The starting design is a 90-residue minibinder with two helices laid against a cyclase from Chloroflexota.

Target: MDNPSKMQQFEKRSIMEGTADKMLAIHSTENAFQQLTPPPIFVRVHRDERTAITHGEVEFTLWVGPIPLHWIVMHEPGPTPHSFVDRMLQGPMAYWRHEHIFTDVEGGVELIDRIEYAHPKGWRGILTRILFNKLGLHGLFFYRHLRTRWLLRK

Starting design: MSELEKELIKLLKELIKLLGELMKDEKKLDKADEEYLKAREKAKETGDPDELKKAYRNLQKEENKAQKIMNKVAKVVDKIEKVREKIAKQ

In silico complex, binder last:
């Protein structure tokens, strides 16, 4: 009996020095995606049709080491003024929706990365479970949040 | 394998070592973040922000320890990007 694809969730939350405006600015820079992603995961952007961080399509290849994964994502407004969503239109997953939420708090800023995702059925799902699992996401976002804090201090 | 490719592999090995050092502090950082969240909820109930401010300072202290390692990571990442640019121009 094949297991059905199920919706999974991942969330990373950190509190750091800075403001929601500065955090949004860091994510809006031209090279933000690569800056927040550790080698040997590399991003090659093929097409960027965004008119703002909250609007438009981006087409890119994500290299996880030697493995190329092609993505098309739509950037959309998030639940707050200092937030945005990137939602997969085409890619290796069955579903992928990533919320970026920046909130001013006492003495600093809160960063929340919230991902809803699902693996495809069959052999493609085996591959994506190897490449996109909770342990790997935890490590990636631990790095991303520390790198964001580093960039905020500059 | 070219000399540039050998350098890239060396830098990637160094980066993996530094990332391992960062991960050693993960539990302390997660605990400090959890204590901040508890203090924030308590401050909402009591109206007294003093414990929240203390929890935030402690979180900052733990993050600063990790940031010392991140400074080294940032230098290695910069070197990796420069080597990758040289390889791409060949």
């Amino acid at each position: 009996m094949d297991n059905p694809s199920k919706m999974q969730q991942f969330e990373k939350r950190s509190i750091m020095e800075g403001t929601a405006d500065k955090m949004l600015a860091i994510h809006s820079t031209e090279n933000a995606f690569q800056q927040l992603t550790p080698p040997p995961i590399f991003v090659r952007v093929h097409r960027d049709e965004r008119t703002a961080i909250t609007h438009g399509e981006v087409e890119f290849t994500l290299w996880v080491g030697p493995i190329p994964l092609h993505w098309i994502v739509m950037h959309e407004p998030g639940p707050t003024p200092h937030s945005f969503v990137d939602r997969m239109l085409q890619g290796p997953m069955a579903y992928w929706r990533h919320e970026h939420i920046f909130t001013d708090v006492e003495g600093g800023v809160e960063l929340i990365d919230r991902i809803e995702y699902a693996h495809p059925k069959g052999w493609r799902g085996i591959l994506t479970r190897i490449l996109f699992n909770k342990l790997g996401l935890h490590g990636l976002f631990f790095y991303r949040h520390l790198r964001t804090r580093w960039l905020l201090r500059k | 394998m070219s000399e540039l490719e050998k350098e890239l592999i060396k830098l990637l090995k160094e980066l993996i070592k530094l990332l391992g050092e960062l991960m050693k502090d993960e539990k302390k950082l997660d605990k400090a973040d959890e204590e901040y969240l508890k203090a924030r909820e308590k401050a909402k109930e009591t109206g007294d922000p003093d414990e929240l401010k203390k929890a935030y300072r402690n979180l900052q202290k733990e993050e600063n320890k990790a940031q010392k390692i991140m400074n080294k990571v940032a230098k290695v990442v910069d070197k990796i990007e420069k080597v990758r640019e040289k390889i791409a121009k060949q």

The binder's Leu19, Leu22, Met23, Ala66, Met70 and Ala74 cover a greasy stretch of target helix that includes Phe142, Tyr143, Leu146 and Trp150. Binder helix 1 continues toward the target strand bearing Lys12, Arg13 and Ile15, while helix 2 passes target Arg149 and reaches Pro39 and Phe42.

Nothing here is measured: the structures are computed, and each effect reflects how a model judges the predicted interface. Mutations are always in the binder, and each variant is compared with the parent sequence, the best design so far.

Q: What does L37M + Q67N + M70E do to the starting design?

A: The variant is predicted to bind far worse, with no reliable placement on the target. Binder Leu37 lay against target Arg13, Gln67 hydrogen-bonded to the backbone of target Leu146, and Met70 nestled among target Tyr143, Leu146, Arg147 and Trp150. Burying a charge at 70 is a plausible cause, though the mutations are not separated here.

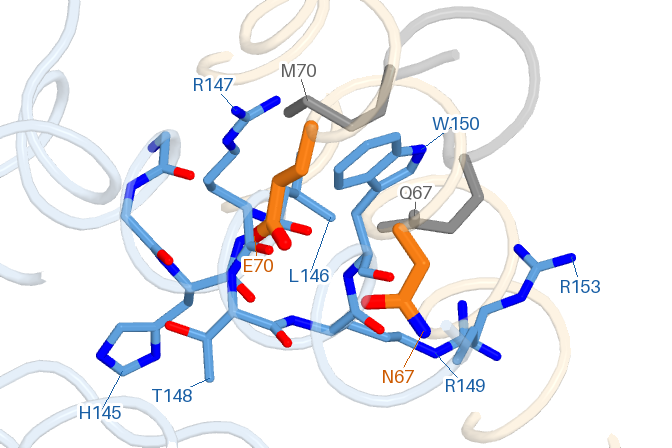
M70E and Q67N are overlaid on the earlier pose near target Tyr143, Leu146, Arg147 and Trp150, with old side chains gray, new ones orange and target residues blue. Only one of the repeated predictions is pictured each time, with dashes for its possible hydrogen bonds; the description keeps to bonds found in a majority of the models.

Q: What happens with D30P?

A: Predicted binding is far worse, and the pose is uncertain. Binder Asp30, in helix 1, formed a salt bridge with target Lys12. Proline cannot replace that charge and may also bend the helix.

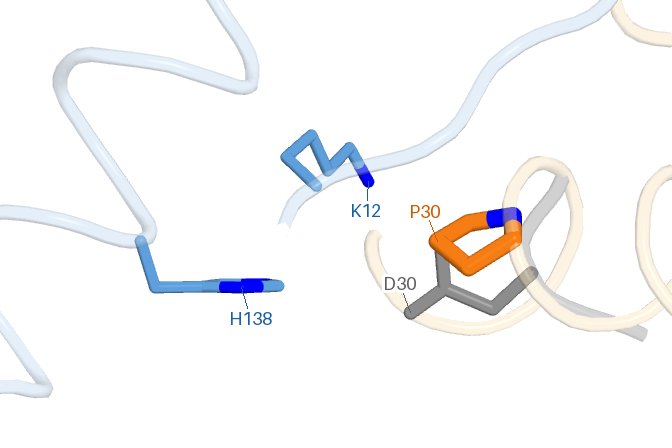
D30P is overlaid on the earlier pose beside target Lys12 and His138.

Q: How does N71K fare?

A: It is predicted to bind far worse. In binder helix 2, Asn71 hydrogen-bonded to target Trp150, whereas lysine only rests against it. Binder Leu29 also leaves target Phe142. New contacts from binder Asp33 and Leu37 apparently do not compensate.

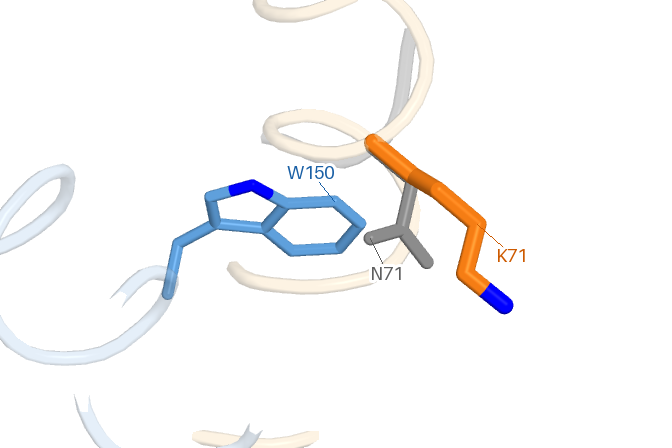
N71K is shown beside target Trp150.

Q: What about N71Y at the same position?

A: This too is predicted to bind far worse, with no dependable pose. Tyrosine can form hydrogen bonds, but its hydroxyl lies much farther out than asparagine's amide, so it may be unable to reproduce the bond to target Trp150.

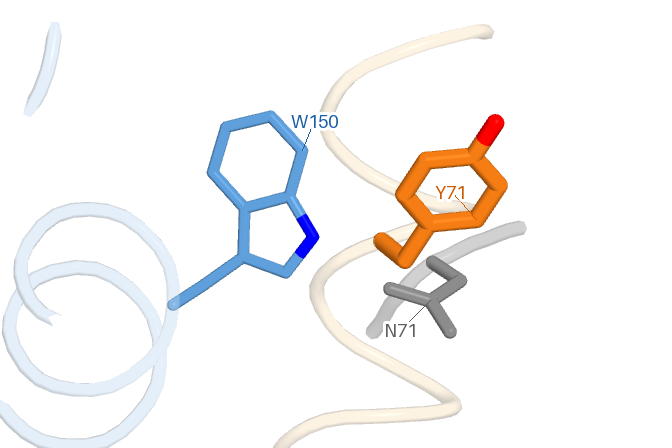
N71Y is overlaid on the earlier pose beside target Trp150.

Q: What follows from L22M + Y36M + M70D?

A: The model predicts far worse binding and cannot settle on a complex. Binder Leu22 touched target Phe142 and Leu146, and Tyr36 touched target Ile15. The methionines remain greasy, while aspartate puts a charge where Met70 met target Tyr143 and Trp150. That makes M70D the likeliest culprit, without proving it.

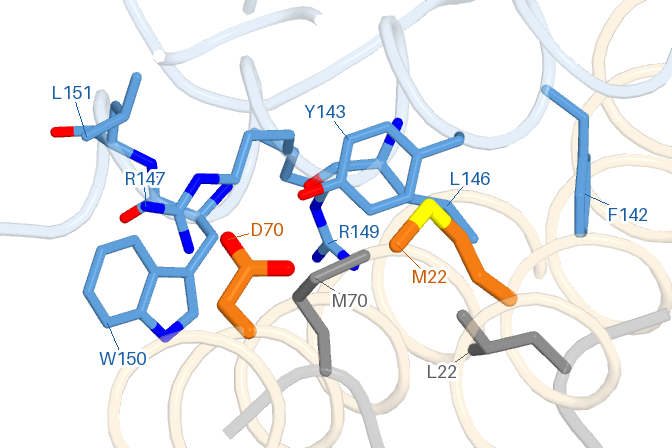
M70D and L22M are overlaid on the earlier pose near target Phe142, Tyr143, Leu146 and Trp150.

Q: What is the effect of M23Y?

A: The variant is predicted to bind better and becomes the parent sequence. Binder Met23, in helix 1, touched target Phe142. Tyrosine keeps that contact, lies against target Gly139 and hydrogen-bonds to its backbone. Glycine's lack of a side chain probably leaves room for the ring. Elsewhere, binder Asp33 gains a salt bridge with target Arg149, while binder Arg40 loses one with target Glu110.

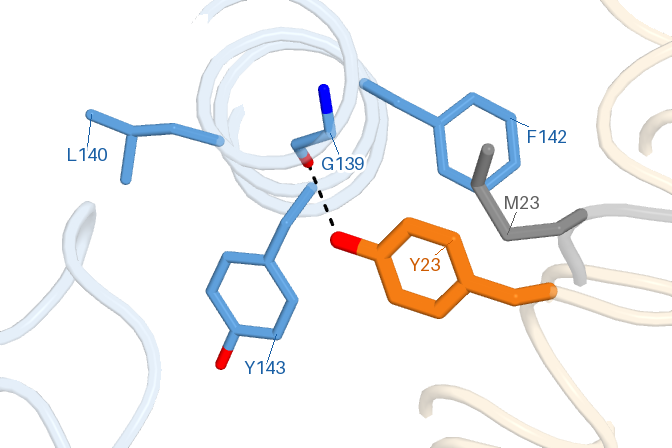
M23Y is shown with target Gly139, Leu140, Phe142 and Tyr143.

Q: With Tyr23 in place, what does N71W do?

A: Binding is predicted to be far worse, without a trustworthy pose. A bulky indole replaces the amide that bonded to target Trp150. Together with lysine and tyrosine, this suggests that the position suits a compact polar side chain.

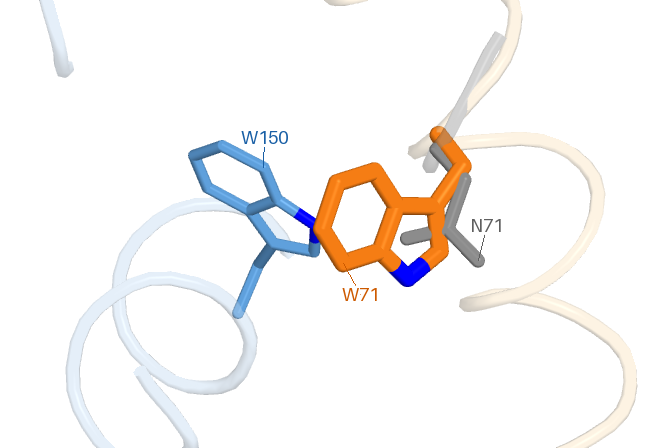
N71W is shown beside target Trp150.

Q: How does L59F + I80W + R84E compare?

A: It is predicted to bind far worse, and its placement is unresolved. In binder helix 2, Leu59 only grazed target Arg149, while Ile80 and Arg84 leaned on target Phe42. Larger rings or the reversed charge could be responsible, but their effects cannot be told apart.

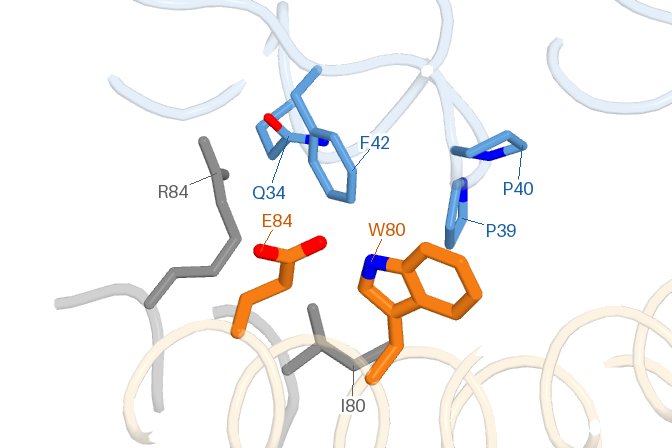
I80W and R84E are shown near target Gln34, Pro39, Pro40 and Phe42.

Q: What comes of L37Y?

A: Far better binding is predicted, and Tyr37 joins Tyr23 in the parent sequence. Binder Leu37, in helix 1, touched target Arg13 and Ile15. Tyrosine stays against Arg13 and reaches target Glu110 with a hydrogen bond. A flat ring with a polar tip seems well matched to these charged strands. Binder Arg40 also regains its salt bridge to Glu110, although binder Asp33 loses its bridge to target Arg149.

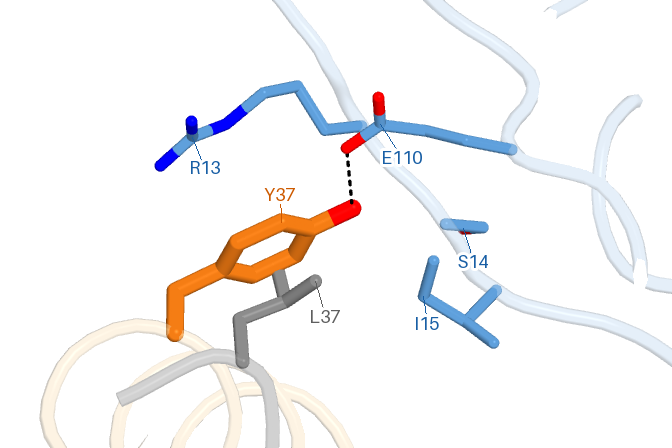
L37Y is shown with target Arg13, Ser14, Ile15 and Glu110.

Q: What does D30L do to this parent sequence?

A: It is predicted to bind far worse, with no convincing pose. Binder Asp30 paired with target Lys12 and, in this parent, also hydrogen-bonded to target His138. Leucine suits helices but offers neither interaction, so lost polar contacts could explain both this result and the proline one.

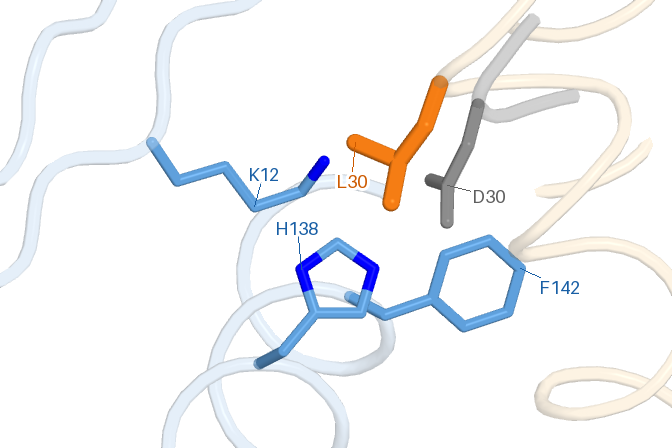
D30L is overlaid on the earlier pose near target Lys12, His138 and Phe142.

Q: What happens with M70E alone?

A: The prediction is far worse binding, again without a settled complex. Binder Met70 fitted among target Tyr143, Leu146, Arg147 and Trp150. Even with an arginine nearby, glutamate probably pays too much to shed its water there. This mutation is damaging by itself, which supports the suspicion about the earlier variants with an acid at 70.

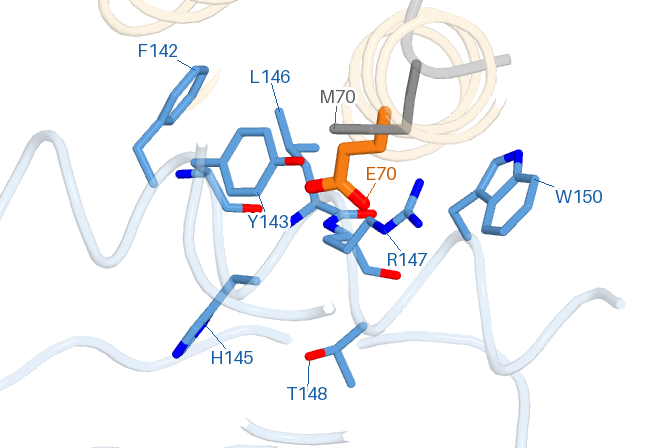
M70E is overlaid on the earlier pose among target Tyr143, Leu146, Arg147 and Trp150.

Q: How does R84M fare?

A: It is predicted to bind worse. Near the end of binder helix 2, methionine touches target Phe42 just as arginine did, so the contacts do not explain the decline.

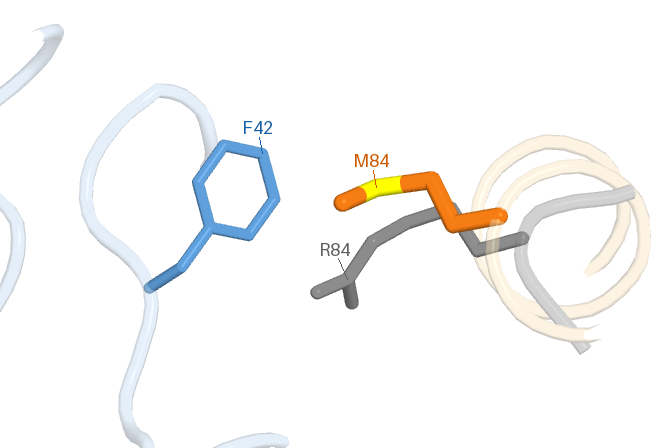
R84M is shown beside target Phe42.

Q: What is the result of E26D + R40D + N64D?

A: This variant is predicted to bind worse. At binder position 26, the shorter acid keeps target Phe142 but loses the hydrogen bond to target His138. Binder Asp40 has no lasting contact, giving up arginine's salt bridge to target Glu110. Binder Asp64 trades hydrogen bonds to target Arg149 and Arg153 for a salt bridge to Arg153. Binder Tyr23 also loses target Gly139. The losses seem to outweigh the gains, though no single mutation can be blamed.

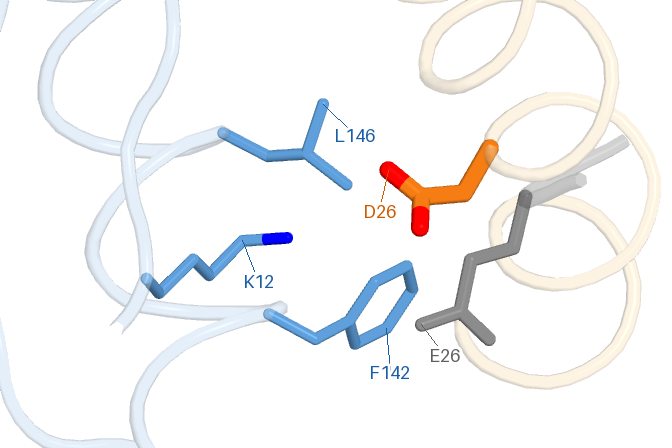
E26D is shown near target Lys12, Phe142 and Leu146, with the old binder overlaid on the new pose.

Q: What about Y37W + V77A + E81F?

A: Predicted binding is far worse, and no pose is credible. Tryptophan lacks the hydroxyl of binder Tyr37, which bonded to target Glu110. Alanine trims binder Val77, which touched target Pro39, and phenylalanine adds bulk where binder Glu81 only brushed target Gln34 and Phe42. Any of these could contribute.

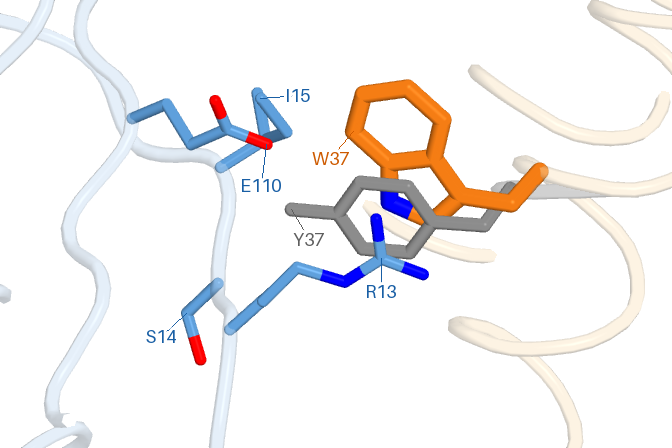
Y37W is overlaid on the earlier pose near target Arg13, Ser14, Ile15 and Glu110.

Q: What does R40D + N71D + A74D do?

A: It is predicted to bind far worse, leaving the pose in doubt. An acid replaces binder Arg40, the partner of target Glu110, and acids replace binder Asn71 and Ala74 beside target Trp150. Repulsion and the cost of burying charge are both plausible, but neither is isolated.

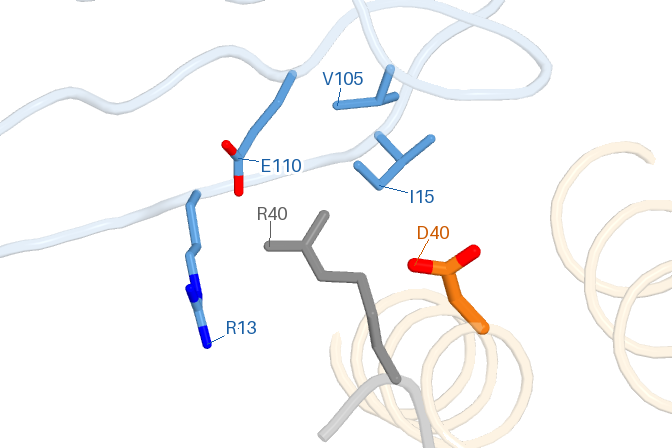
R40D is shown with target Arg13, Ile15, Val105 and Glu110.

Q: How does A74E compare?

A: The model predicts far worse binding. Like alanine, binder Glu74 touches target Trp150, and it adds a salt bridge to target Arg147. However, binder Leu19 loses target Tyr143, and binder Asn64 loses its bond to target Arg149. The larger, charged side chain may disturb the surrounding fit by more than its salt bridge repays.

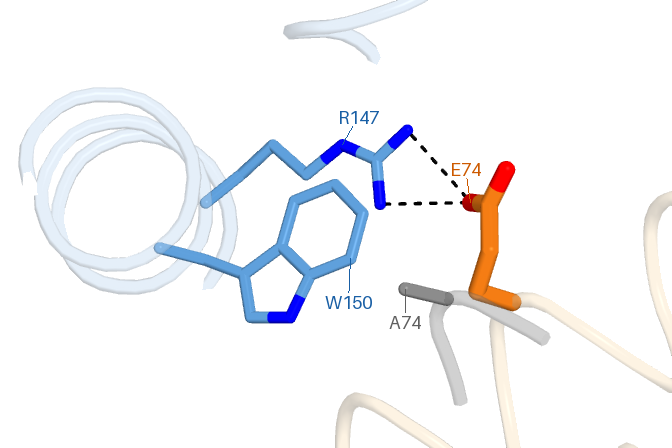
A74E is shown with target Arg147 and Trp150.

Q: What is the effect of Y37N?

A: It is predicted to bind far worse. Binder Asn37 only skims target Arg13 and Ile15, and the hydrogen bond to target Glu110 is gone, despite new contacts from binder Tyr36 and Arg40. Polarity alone seems insufficient here without tyrosine's reach and broad ring.

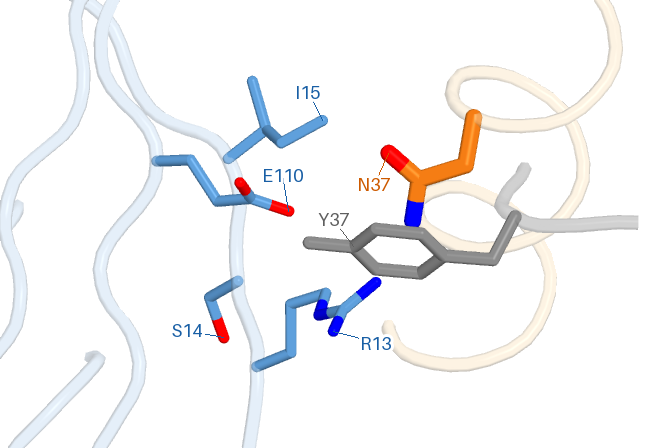
Y37N is shown with target Arg13, Ser14, Ile15 and Glu110.

Q: What follows from L19M + Q67V + V77Q?

A: The variant is predicted to bind better, and all three mutations are kept. Binder Met19 retains leucine's contact with target Tyr143 and adds target Pro39. Binder Val67 gives up glutamine's hydrogen bonds but stays against target Arg149 and Trp150 and adds Arg153. Binder Gln77 exchanges valine's contact with Pro39 for a hydrogen bond to target Arg147. Elsewhere, binder Asp33 gains a bond to target Ser14, and binder Arg84 leaves target Phe42. Broader packing and new polar bonds may explain the gain, but the credit belongs to the set.

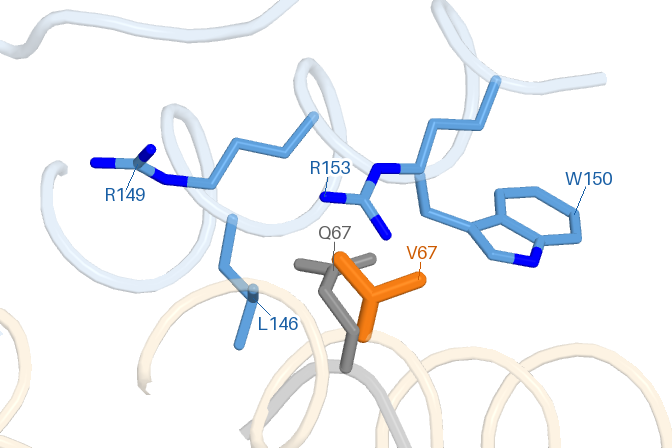
Q67V is shown with target Leu146, Arg149, Trp150 and Arg153.

The best design overall carries L19M + M23Y + L37Y + Q67V + V77Q. It is predicted to bind far better than the starting design, with a confidently modelled interface.

Final design: MSELEKELIKLLKELIKLMGELYKDEKKLDKADEEYYKAREKAKETGDPDELKKAYRNLQKEENKAVKIMNKVAKVQDKIEKVREKIAKQ

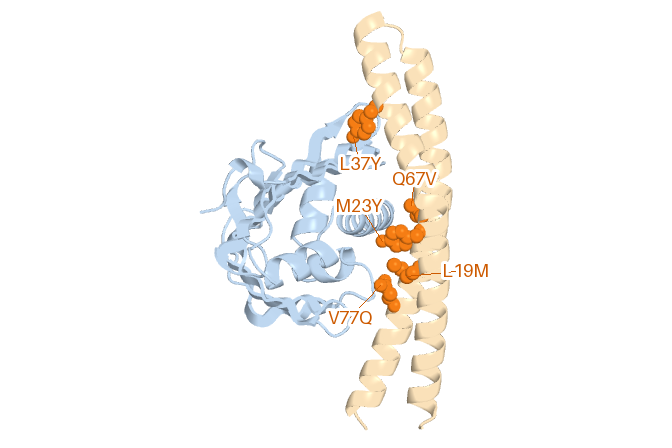
The final complex shows the target in pale blue, the binder in pale orange and the side chains that differ from the start as orange spheres.

For this target, the predictions favor a nonpolar center over its helix from Phe142 to Trp150. Binder Met70 sits at the heart of it, with Leu22, Ala66 and a small Ala74 covering the same helix. Met19, Val67 and Gln77 are favored as a group.

Around that center, the predictions favor polar groups with the right reach: binder Tyr23 for the backbone of target Gly139, Tyr37 for target Arg13 and Glu110, Asp30 for target Lys12 and His138, and Asn71 for target Trp150. Binder Glu26 and Arg40 also seem worth keeping for target His138 and Glu110, though they were changed only in combinations.

The predictions disfavor acids at binder positions 70 and 74, long or bulky side chains at 71, loss of the acid at 30, a short side chain at 37 and methionine at 84. Even a new salt bridge can come with weaker predicted binding, so each added contact has to be weighed against what is lost around it.